# A nanobody against bacterial ribonuclease H

The surface our binder covers combines aromatic side chains on helices, basic residues on nearby loops, and a polar patch rich in asparagine. It belongs to a bacterial ribonuclease H, an enzyme that cuts the RNA strand of RNA–DNA hybrids.

Here is the target: MKHVVIHTDGACLGNPGPGGIGVVLAYGKHRRTLSESHPHTTNNRMELLAAIRGLELLKEPCSVELVTDSRYLANAINKGWLESWKRRNWKRPSSKGGIIKNQDLWKRLDALLRIHKVSFRWVEGHSGHRWNEECDRLATTAAEAAKNGAALDTL

And here is the starting nanobody: QVQLQESGGGLVQAGGSLRLSCTASGRTFSLYTMGWFRQAPGKDREFVAAIDSDDGSTDNAGSVKGRFTISRDNAKNTVYLQMNSLKPEDTAVYYCAAFENINNLGPEDVVYWGQGTQVTVSS

Structure prediction before any mutation:
Amino acid sequence: MKHVVIHTDGACLGNPGPGGIGVVLAYGKHRRTLSESHPHTTNNRMELLAAIRGLELLKEPCSVELVTDSRYLANAINKGWLESWKRRNWKRPSSKGGIIKNQDLWKRLDALLRIHKVSFRWVEGHSGHRWNEECDRLATTAAEAAKNGAALDTL
Amino acid sequence: QVQLQESGGGLVQAGGSLRLSCTASGRTFSLYTMGWFRQAPGKDREFVAAIDSDDGSTDNAGSVKGRFTISRDNAKNTVYLQMNSLKPEDTAVYYCAAFENINNLGPEDVVYWGQGTQVTVSS
């Protein structure tokens, strides 16, 4: 099984507002980047989507170290929250009839976690990690492009 | 580190209203889902309400739905609990709480607790 390191970051100008994702995938000496713009979203959705899109770049089952500065994302996996939500049929433990927020993206991520062997590593944002900083730049640039694209559409 | 300081508790007659405030110091308040728990004498802490960090969506316990409203002001690093139509069973110590995820609002999921403020509702 190939071992891959994936760095991801999400950005949002306003919350909600224009957003973007940045992904850097590393395998041996090979590197691949991905960036996407999203015109109206939230920071947590972009963090989650960046992980999803990063894993979707893989063409076969892999062993993955996914590096993120999002505690929202990393803790859902590492503290077993995603598995708890699945056991409760996607309902909040503390709320009668409450629906898991961002369930659409959490279900997409769960499907990918059943294909790949993924470990999530949290890192502090803006800590000088080379590929984390590149993901931040990609995500921020994409978010700015989403903002400017909306403005151009009104011409 | 984040420190949470509640205010606005006190004695109020049944049917009355009260507004609790919780001000955060330290790290950026806007990163956290904020909420309230309460603990009546002889009972476990119970969830009251929470407000999400990203889009301001809320969750309320069934026992307070329609009577209590949670809101936040990120510029002041403050979360509010507006408590209307108060009942004697609302008597409790109210605790401000910070969470990392609105999908997990148990007491074991709280990252930072406030010291608590007493609310007493007389009949």
């Amino acid at each position: 099984m190939k071992h891959v390191v994936i760095h991801t970051d999400g950005a949002c100008l306003g919350n909600p507002g224009p957003g973007g994702i940045g992904v850097v995938l590393a395998y041996g000496k090979h590197r691949r980047t991905l960036s996407e713009s999203h015109p109206h979203t939230t920071n947590n959705r972009m963090e989650l989507l960046a992980a999803i899109r990063g894993l979707e770049l893989l063409k076969e089952p892999c062993s993955v170290e996914l590096v993120t500065d999002s505690r929202y994302l990393a803790n859902a996996i590492n503290k077993g929250w995603l598995e708890s939500w699945k056991r409760r049929n996607w309902k909040r433990p503390s709320s009668k009839g409450g629906i898991i927020k961002n369930q659409d993206l959490w279900k997409r991520l769960d499907a990918l976690l059943r294909i790949h062997k993924v470990s999530f590593r949290w890192v502090e944002g803006h800590s000088g990690h080379r590929w984390n900083e590149e993901c931040d730049r990609l995500a921020t640039t994409a978010a700015e492009a989403a903002k400017n694209g909306a403005a151009l559409d009104t011409l | 580190q984040v420190q949470l300081q509640e205010s606005g508790g006190g004695l109020v007659q049944a049917g009355g209203s009260l507004r609790l405030s919780c001000t955060a110091s330290g790290r950026t308040f806007s990163l956290y889902t904020m909420g309230w728990f309460r603990q009546a004498p002889g009972k476990d802490r119970e969830f009251v309400a929470a407000i999400d960090s990203d889009d301001g969506s809320t969750d309320n316990a069934g026992s307070v739905k329609g009577r209590f409203t949670i809101s936040r002001d990120n510029a002041k690093n403050t979360v509010y609990l507006q408590m209307n139509s108060l009942k004697p069973e609302d008597t409790a110590v109210y605790y401000c709480a910070a969470f990392e995820n609105i999908n997990n609002l148990g007491p074991e999921d709280v990252v930072y607790w406030g010291q608590g403020t007493q609310v007493t509702v007389s009949s």

Numbering runs sequentially along each chain, rather than following an antibody scheme. All the structures and binding effects we will see are computed, and none is measured. Each step edits the best design so far, which we call the reference, and is compared with it.

## CDR3 and the target's tryptophans

We begin with I102Y, in CDR3, where the binder's isoleucine rests against target Lys101. Predicted affinity rises, and this becomes the reference. Tyr102 keeps that contact and reaches target Arg92, as does binder Asn103, while binder Ser53 gains a backbone hydrogen bond to target Asn15. An aromatic ring plausibly suits these long, positively charged side chains.

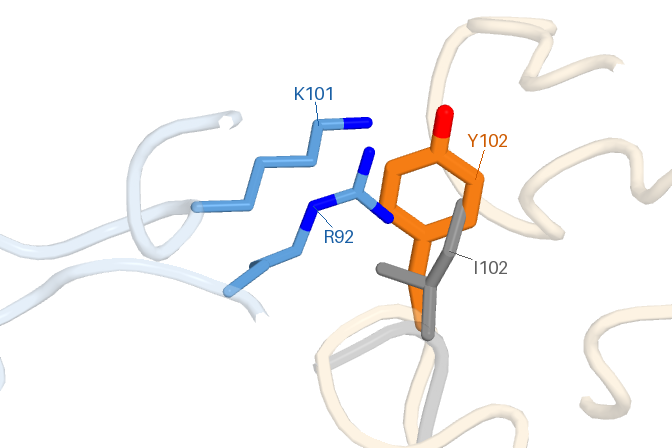
I102Y beside target Arg92 and Lys101, with the old side chain gray, the new one orange and target residues blue. Each close-up shows one of several predicted models, with close polar atoms joined by dashes; only those that persist from model to model count as bonds in the text.

Next door, N101S shortens an asparagine lying against target Tyr72, Trp81 and Trp85. The edit is predicted to be beneficial, and we keep it. Serine stays with Tyr72 and Trp81 but leaves Trp85, and binder Asp52 and Asn103 lose packing against target Lys101 and Arg92, respectively. These losses do not explain the gain.

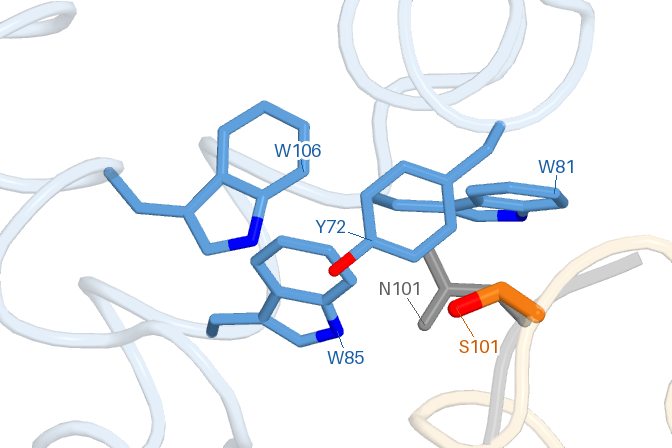
N101S with target Tyr72, Trp81, Trp85 and Trp106.

## Around the target's Lys101 and Arg92

R27Y/S53T/D55Y/Y102L spans all three CDRs. Binder Arg27 grazes target Glu124, Ser53 bonds through its backbone to Asn15, Asp55 forms a salt bridge with Lys101, and Tyr102 meets Arg92 and Lys101. Predicted affinity falls sharply, and the variant cannot be placed reliably. Losing the charge or the ring could matter, but we cannot separate the edits.

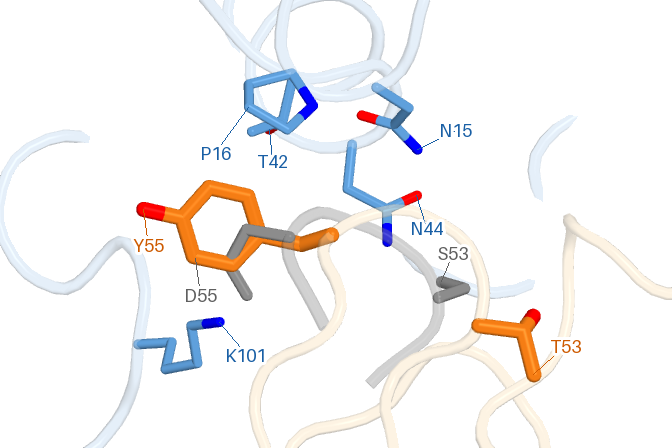
D55Y and S53T overlaid on the reference pose, with target Asn15, Thr42 and Lys101.

Now consider D55S/S57N/D59P/N104D. Binder Asp55 and Ser57 engage target Lys101, Asp59 pairs with Arg92, and Asn104 touches Trp81 and hydrogen-bonds to Trp85. This comes out far behind in the prediction, with no dependable pose. Removing acids that face basic residues is one possible cause, and putting charge beside the tryptophans is another.

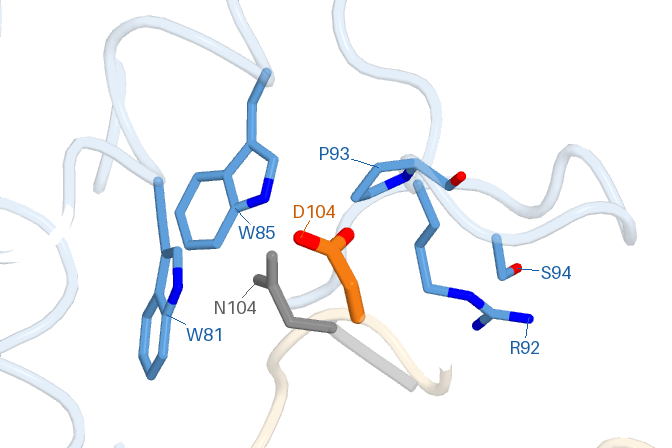
N104D overlaid on the reference pose, near target Trp81, Trp85 and Arg92.

Y102I takes the ring lying against target Arg92 and Lys101 back to isoleucine. Predicted affinity falls, so tyrosine stays. Isoleucine keeps Lys101 and makes a backbone hydrogen bond to Arg92, but no longer packs against the arginine. Binder Asp52 regains packing with Lys101, while Ser101 loses Trp81. The comparison again suggests that tyrosine's reach matters.

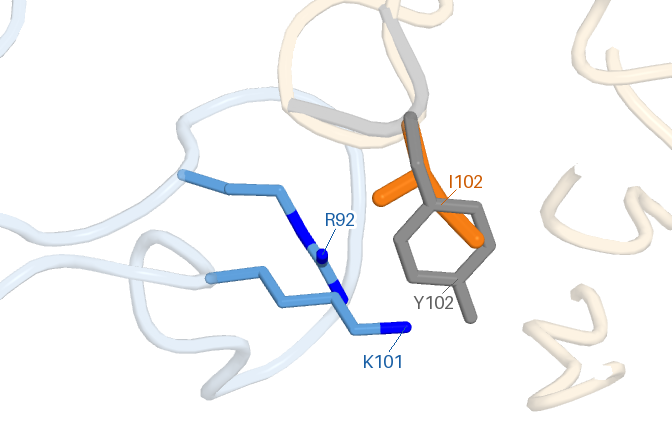
Y102I with target Arg92 and Lys101.

In D52N/D54L/D59F/N104D, binder Asp52 and Asp59 give up the charges that pair with target Lys101 and Arg92. Asp54 hydrogen-bonds to target Asn15, Thr42 and Asn44, and Asn104 sits by the tryptophans. The set is predicted to be strongly deleterious, and its placement is uncertain. Stripping CDR2 of so much polar chemistry may be responsible, although N104D is here too.

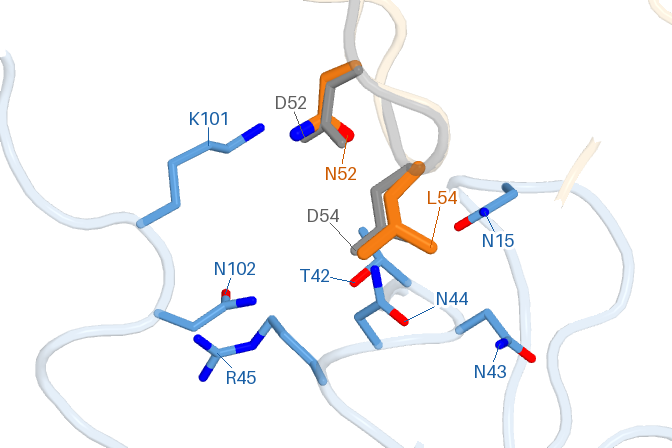
D54L and D52N overlaid on the reference pose, with target Thr42, Asn44 and Lys101.

## The pocket beside Trp85

N103W enlarges a binder asparagine that nestles among target Trp85, Ile100 and Lys101 and hydrogen-bonds to the lysine's backbone. Predicted affinity drops steeply, and no convincing complex emerges. Tryptophan probably cannot reproduce the amide's fit and bonding.

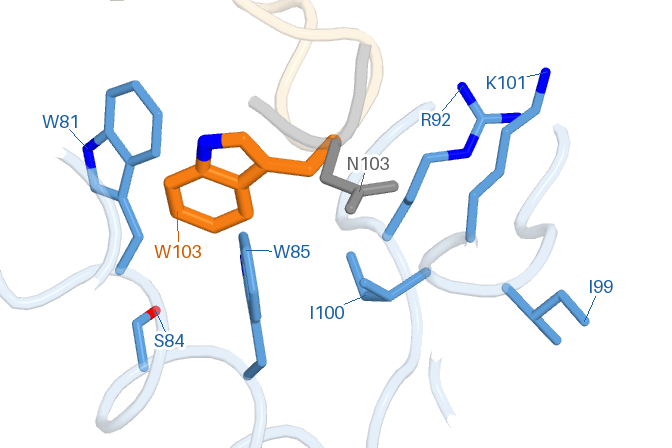
N103W among target Trp85, Arg92, Ile100 and Lys101.

One position along, N104M replaces the amide that touches target Trp81 and Trp85 and hydrogen-bonds to the latter. It is predicted to be neutral, and the reference stands. Methionine contacts both rings without the bond, so nonpolar packing may make up the difference.

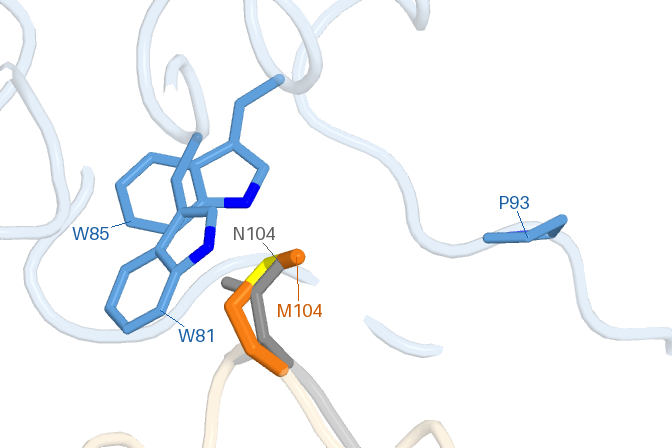
N104M with target Trp81, Trp85 and Pro93.

N103I offers a nonpolar side chain, close to asparagine in size, to target Trp85, Ile100 and Lys101. It lands far behind in the prediction, without a trustworthy pose. Bulk alone therefore seems an unlikely explanation at this position, since isoleucine also lacks the amide that can bond to the target's backbone.

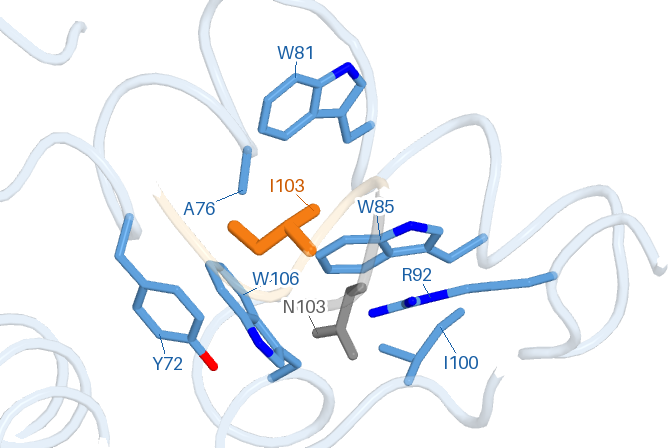
N103I with target Trp81, Trp85 and Ile100.

## The polar patch and the edges

L31M/S53L/E100Y/N104M touches every CDR. Binder Leu31 brushes target Asn43, Ser53 has its backbone bond to Asn15, and Asn104 meets the tryptophans. Glu100 forms salt bridges with target Arg71 and Lys79 and a hydrogen bond with Asn75. Predicted affinity rises, and all four edits enter the reference.

Met31 now lies against Asn43 and makes a backbone hydrogen bond to Asn44. Leu53 only skims Asn15, Tyr100 retains just the packing against Arg71, and Met104 adds target Pro93. Binder Asp54 trades its bond to Asn15 for one to Asn43's backbone, while the binder's framework Arg72 bonds to Asn15's backbone. Closer seating on the polar patch may outweigh the lost salt bridges, but no single edit can take the credit.

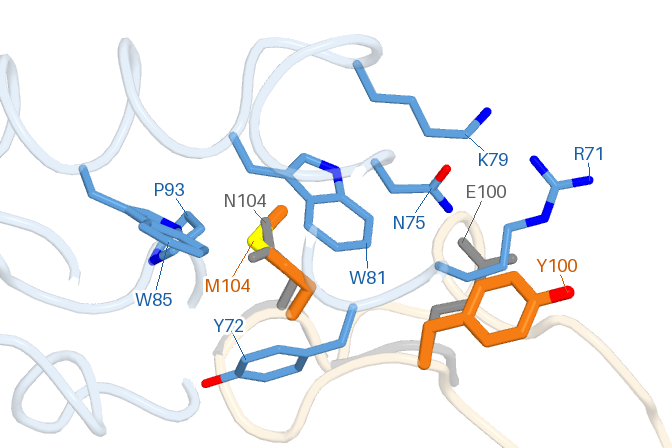
E100Y and N104M with target Arg71, Asn75, Lys79, Trp81, Trp85 and Pro93.

G106T adds a side chain to a CDR3 glycine that has no lasting contact with the target. Predicted affinity holds level, and we keep glycine. Threonine only grazes target Pro93, probably too lightly to matter.

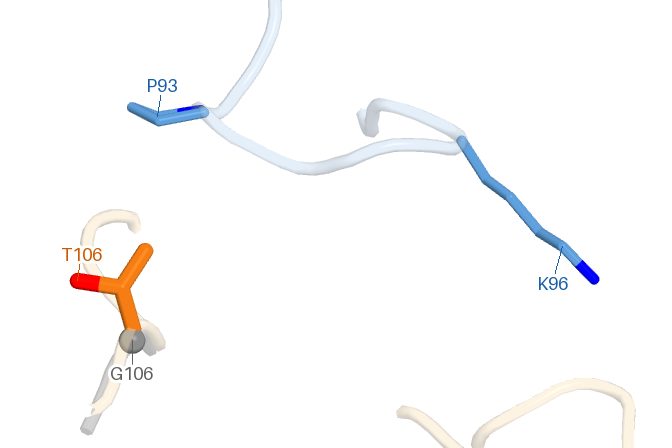
G106T near target Pro93 and Lys96.

Then comes D54Y/S57A/Y100R/G106S. Binder Asp54 bonds along target Thr42, Asn43 and Asn44, Ser57 bonds to Lys101, Tyr100 leans on Arg71, and Gly106 is free. The prediction puts this far behind and settles on no reliable pose. Lost hydrogen bonds could be the reason, as could an arginine facing Arg71.

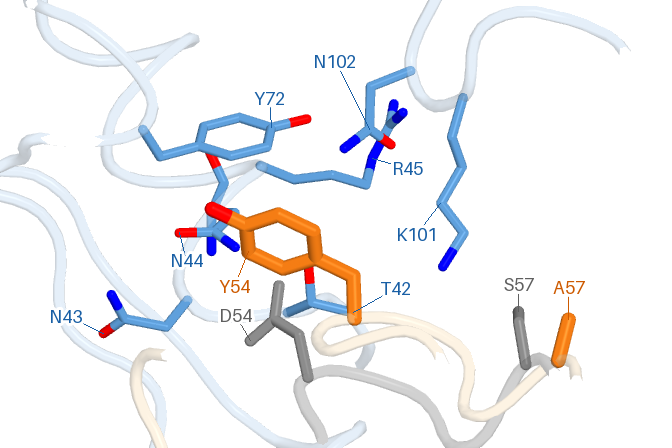
D54Y and S57A overlaid on the reference pose, with target Thr42, Asn43, Asn44 and Lys101.

G106D puts an acid at that same unengaged glycine. The effect is predicted to be neutral, so the reference is unchanged. Aspartate brushes target Pro93 and Ser94, and binder Asp59 picks up contact with target Lys96. The new charge finds no salt bridge, consistent with a peripheral position.

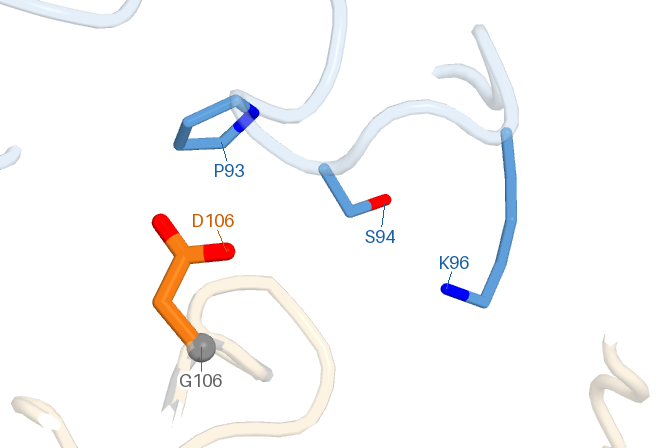
G106D near target Pro93, Ser94 and Lys96.

With S30G/D54M/D55N/Y102W, we alter binder Ser30, which skims target Asn15, along with Asp54 on the polar patch and Asp55 at Lys101. Tyr102 lies against target Arg92 and Lys101, with a backbone bond to the arginine. Predicted affinity falls a long way, and the pose is unresolved. The missing acids are again suspects, so we cannot judge tryptophan at 102 by itself.

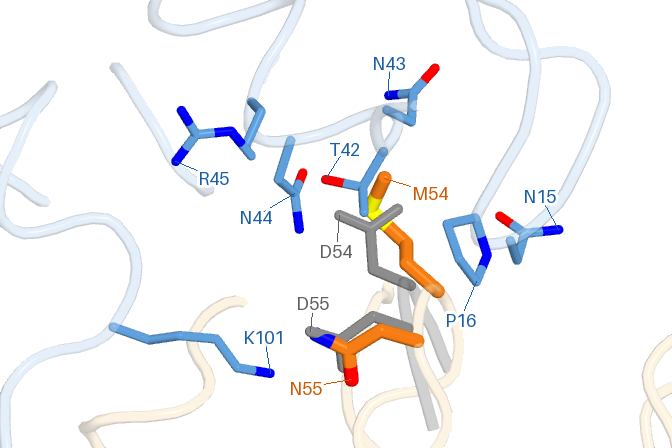
D54M and D55N overlaid on the reference pose, with target Thr42, Asn44 and Lys101.

S30N changes only that CDR1 serine and its faint contact with target Asn15. The two designs come out about even in the prediction, and serine stays. Asparagine makes no persistent contact, suggesting that the original touch contributes little.

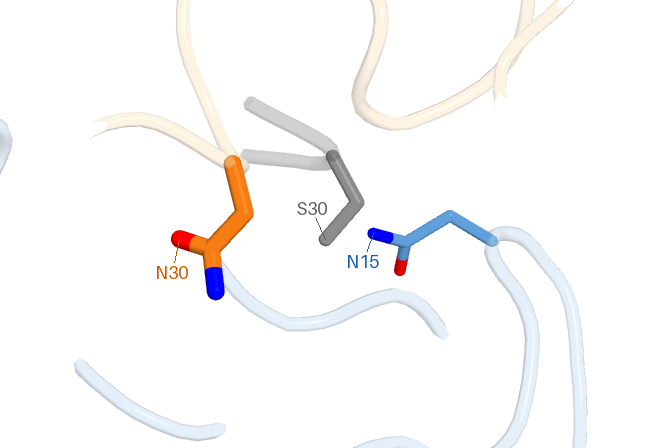
S30N near target Asn15.

## The Trp85 pocket and Pro93

N103T substitutes a smaller polar residue for the asparagine, which now touches target Trp85, Arg92, Ile100 and Lys101 and still bonds to the lysine's backbone. It is predicted to be highly deleterious, with no credible pose. Polarity alone appears insufficient: taken with tryptophan and isoleucine, this points to asparagine's particular shape and amide.

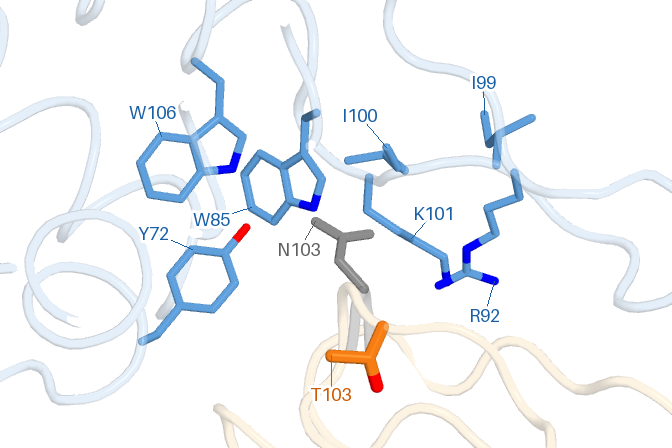
N103T among target Trp85, Arg92, Ile100 and Lys101.

M104L branches the binder side chain that spans target Trp81, Trp85 and Pro93. It comes out behind in the prediction, and methionine remains. Leucine holds only Trp81. Both asparagine and methionine reach Trp85, so keeping that contact may matter more than being hydrophobic.

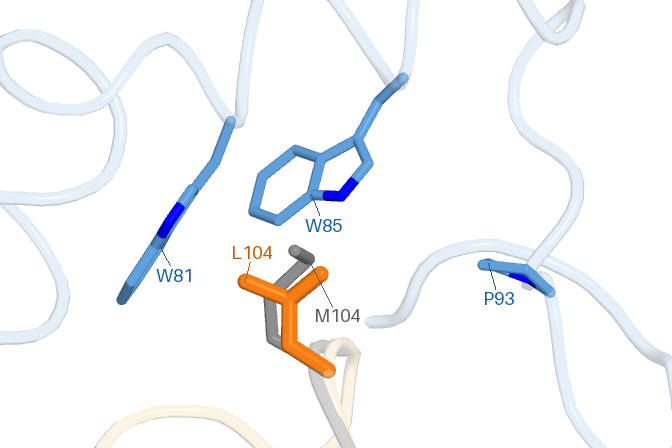
M104L with target Trp81, Trp85 and Pro93.

## What this surface asks of a binder

The best design carries L31M/S53L/E100Y/N101S/I102Y/N104M. Its predicted affinity is far above that of the start, and its interface is modelled with confidence.

Here is its sequence: QVQLQESGGGLVQAGGSLRLSCTASGRTFSMYTMGWFRQAPGKDREFVAAIDLDDGSTDNAGSVKGRFTISRDNAKNTVYLQMNSLKPEDTAVYYCAAFYSYNMLGPEDVVYWGQGTQVTVSS

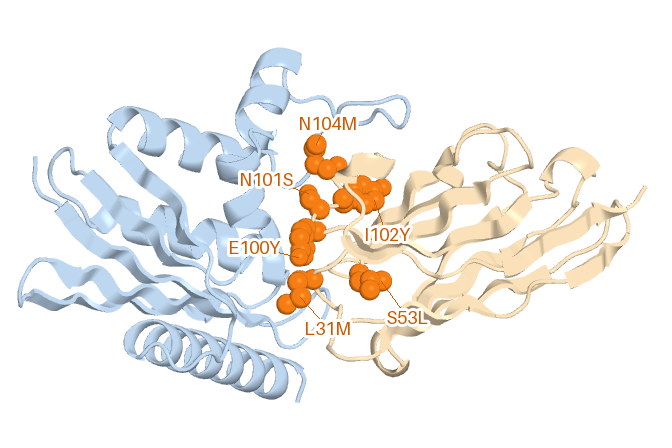
The final complex, with the target pale blue, the binder pale orange and side chains that differ from the start as orange spheres.

The predictions favor a closely fitted CDR3. Binder position 103 wants asparagine, bonded to the backbone of target Lys101. Position 102 prefers tyrosine to isoleucine against Arg92 and Lys101, position 101 prefers serine to asparagine, and position 104 takes methionine or asparagine, both of which reach Trp81 and Trp85.

They also favor an acidic, polar CDR2: Asp52, Asp55 and Ser57 around target Lys101, Asp59 at Arg92, and Asp54 along Thr42 to Asn44. That evidence comes from grouped edits, as does the support for Met31, Leu53 and Tyr100. Binder positions 30 and 106 tolerate the single edits tried, without predicted gain. On these predictions, avoid replacing Asn103, putting leucine at 104, or stripping CDR2 of its acids and hydrogen bonds.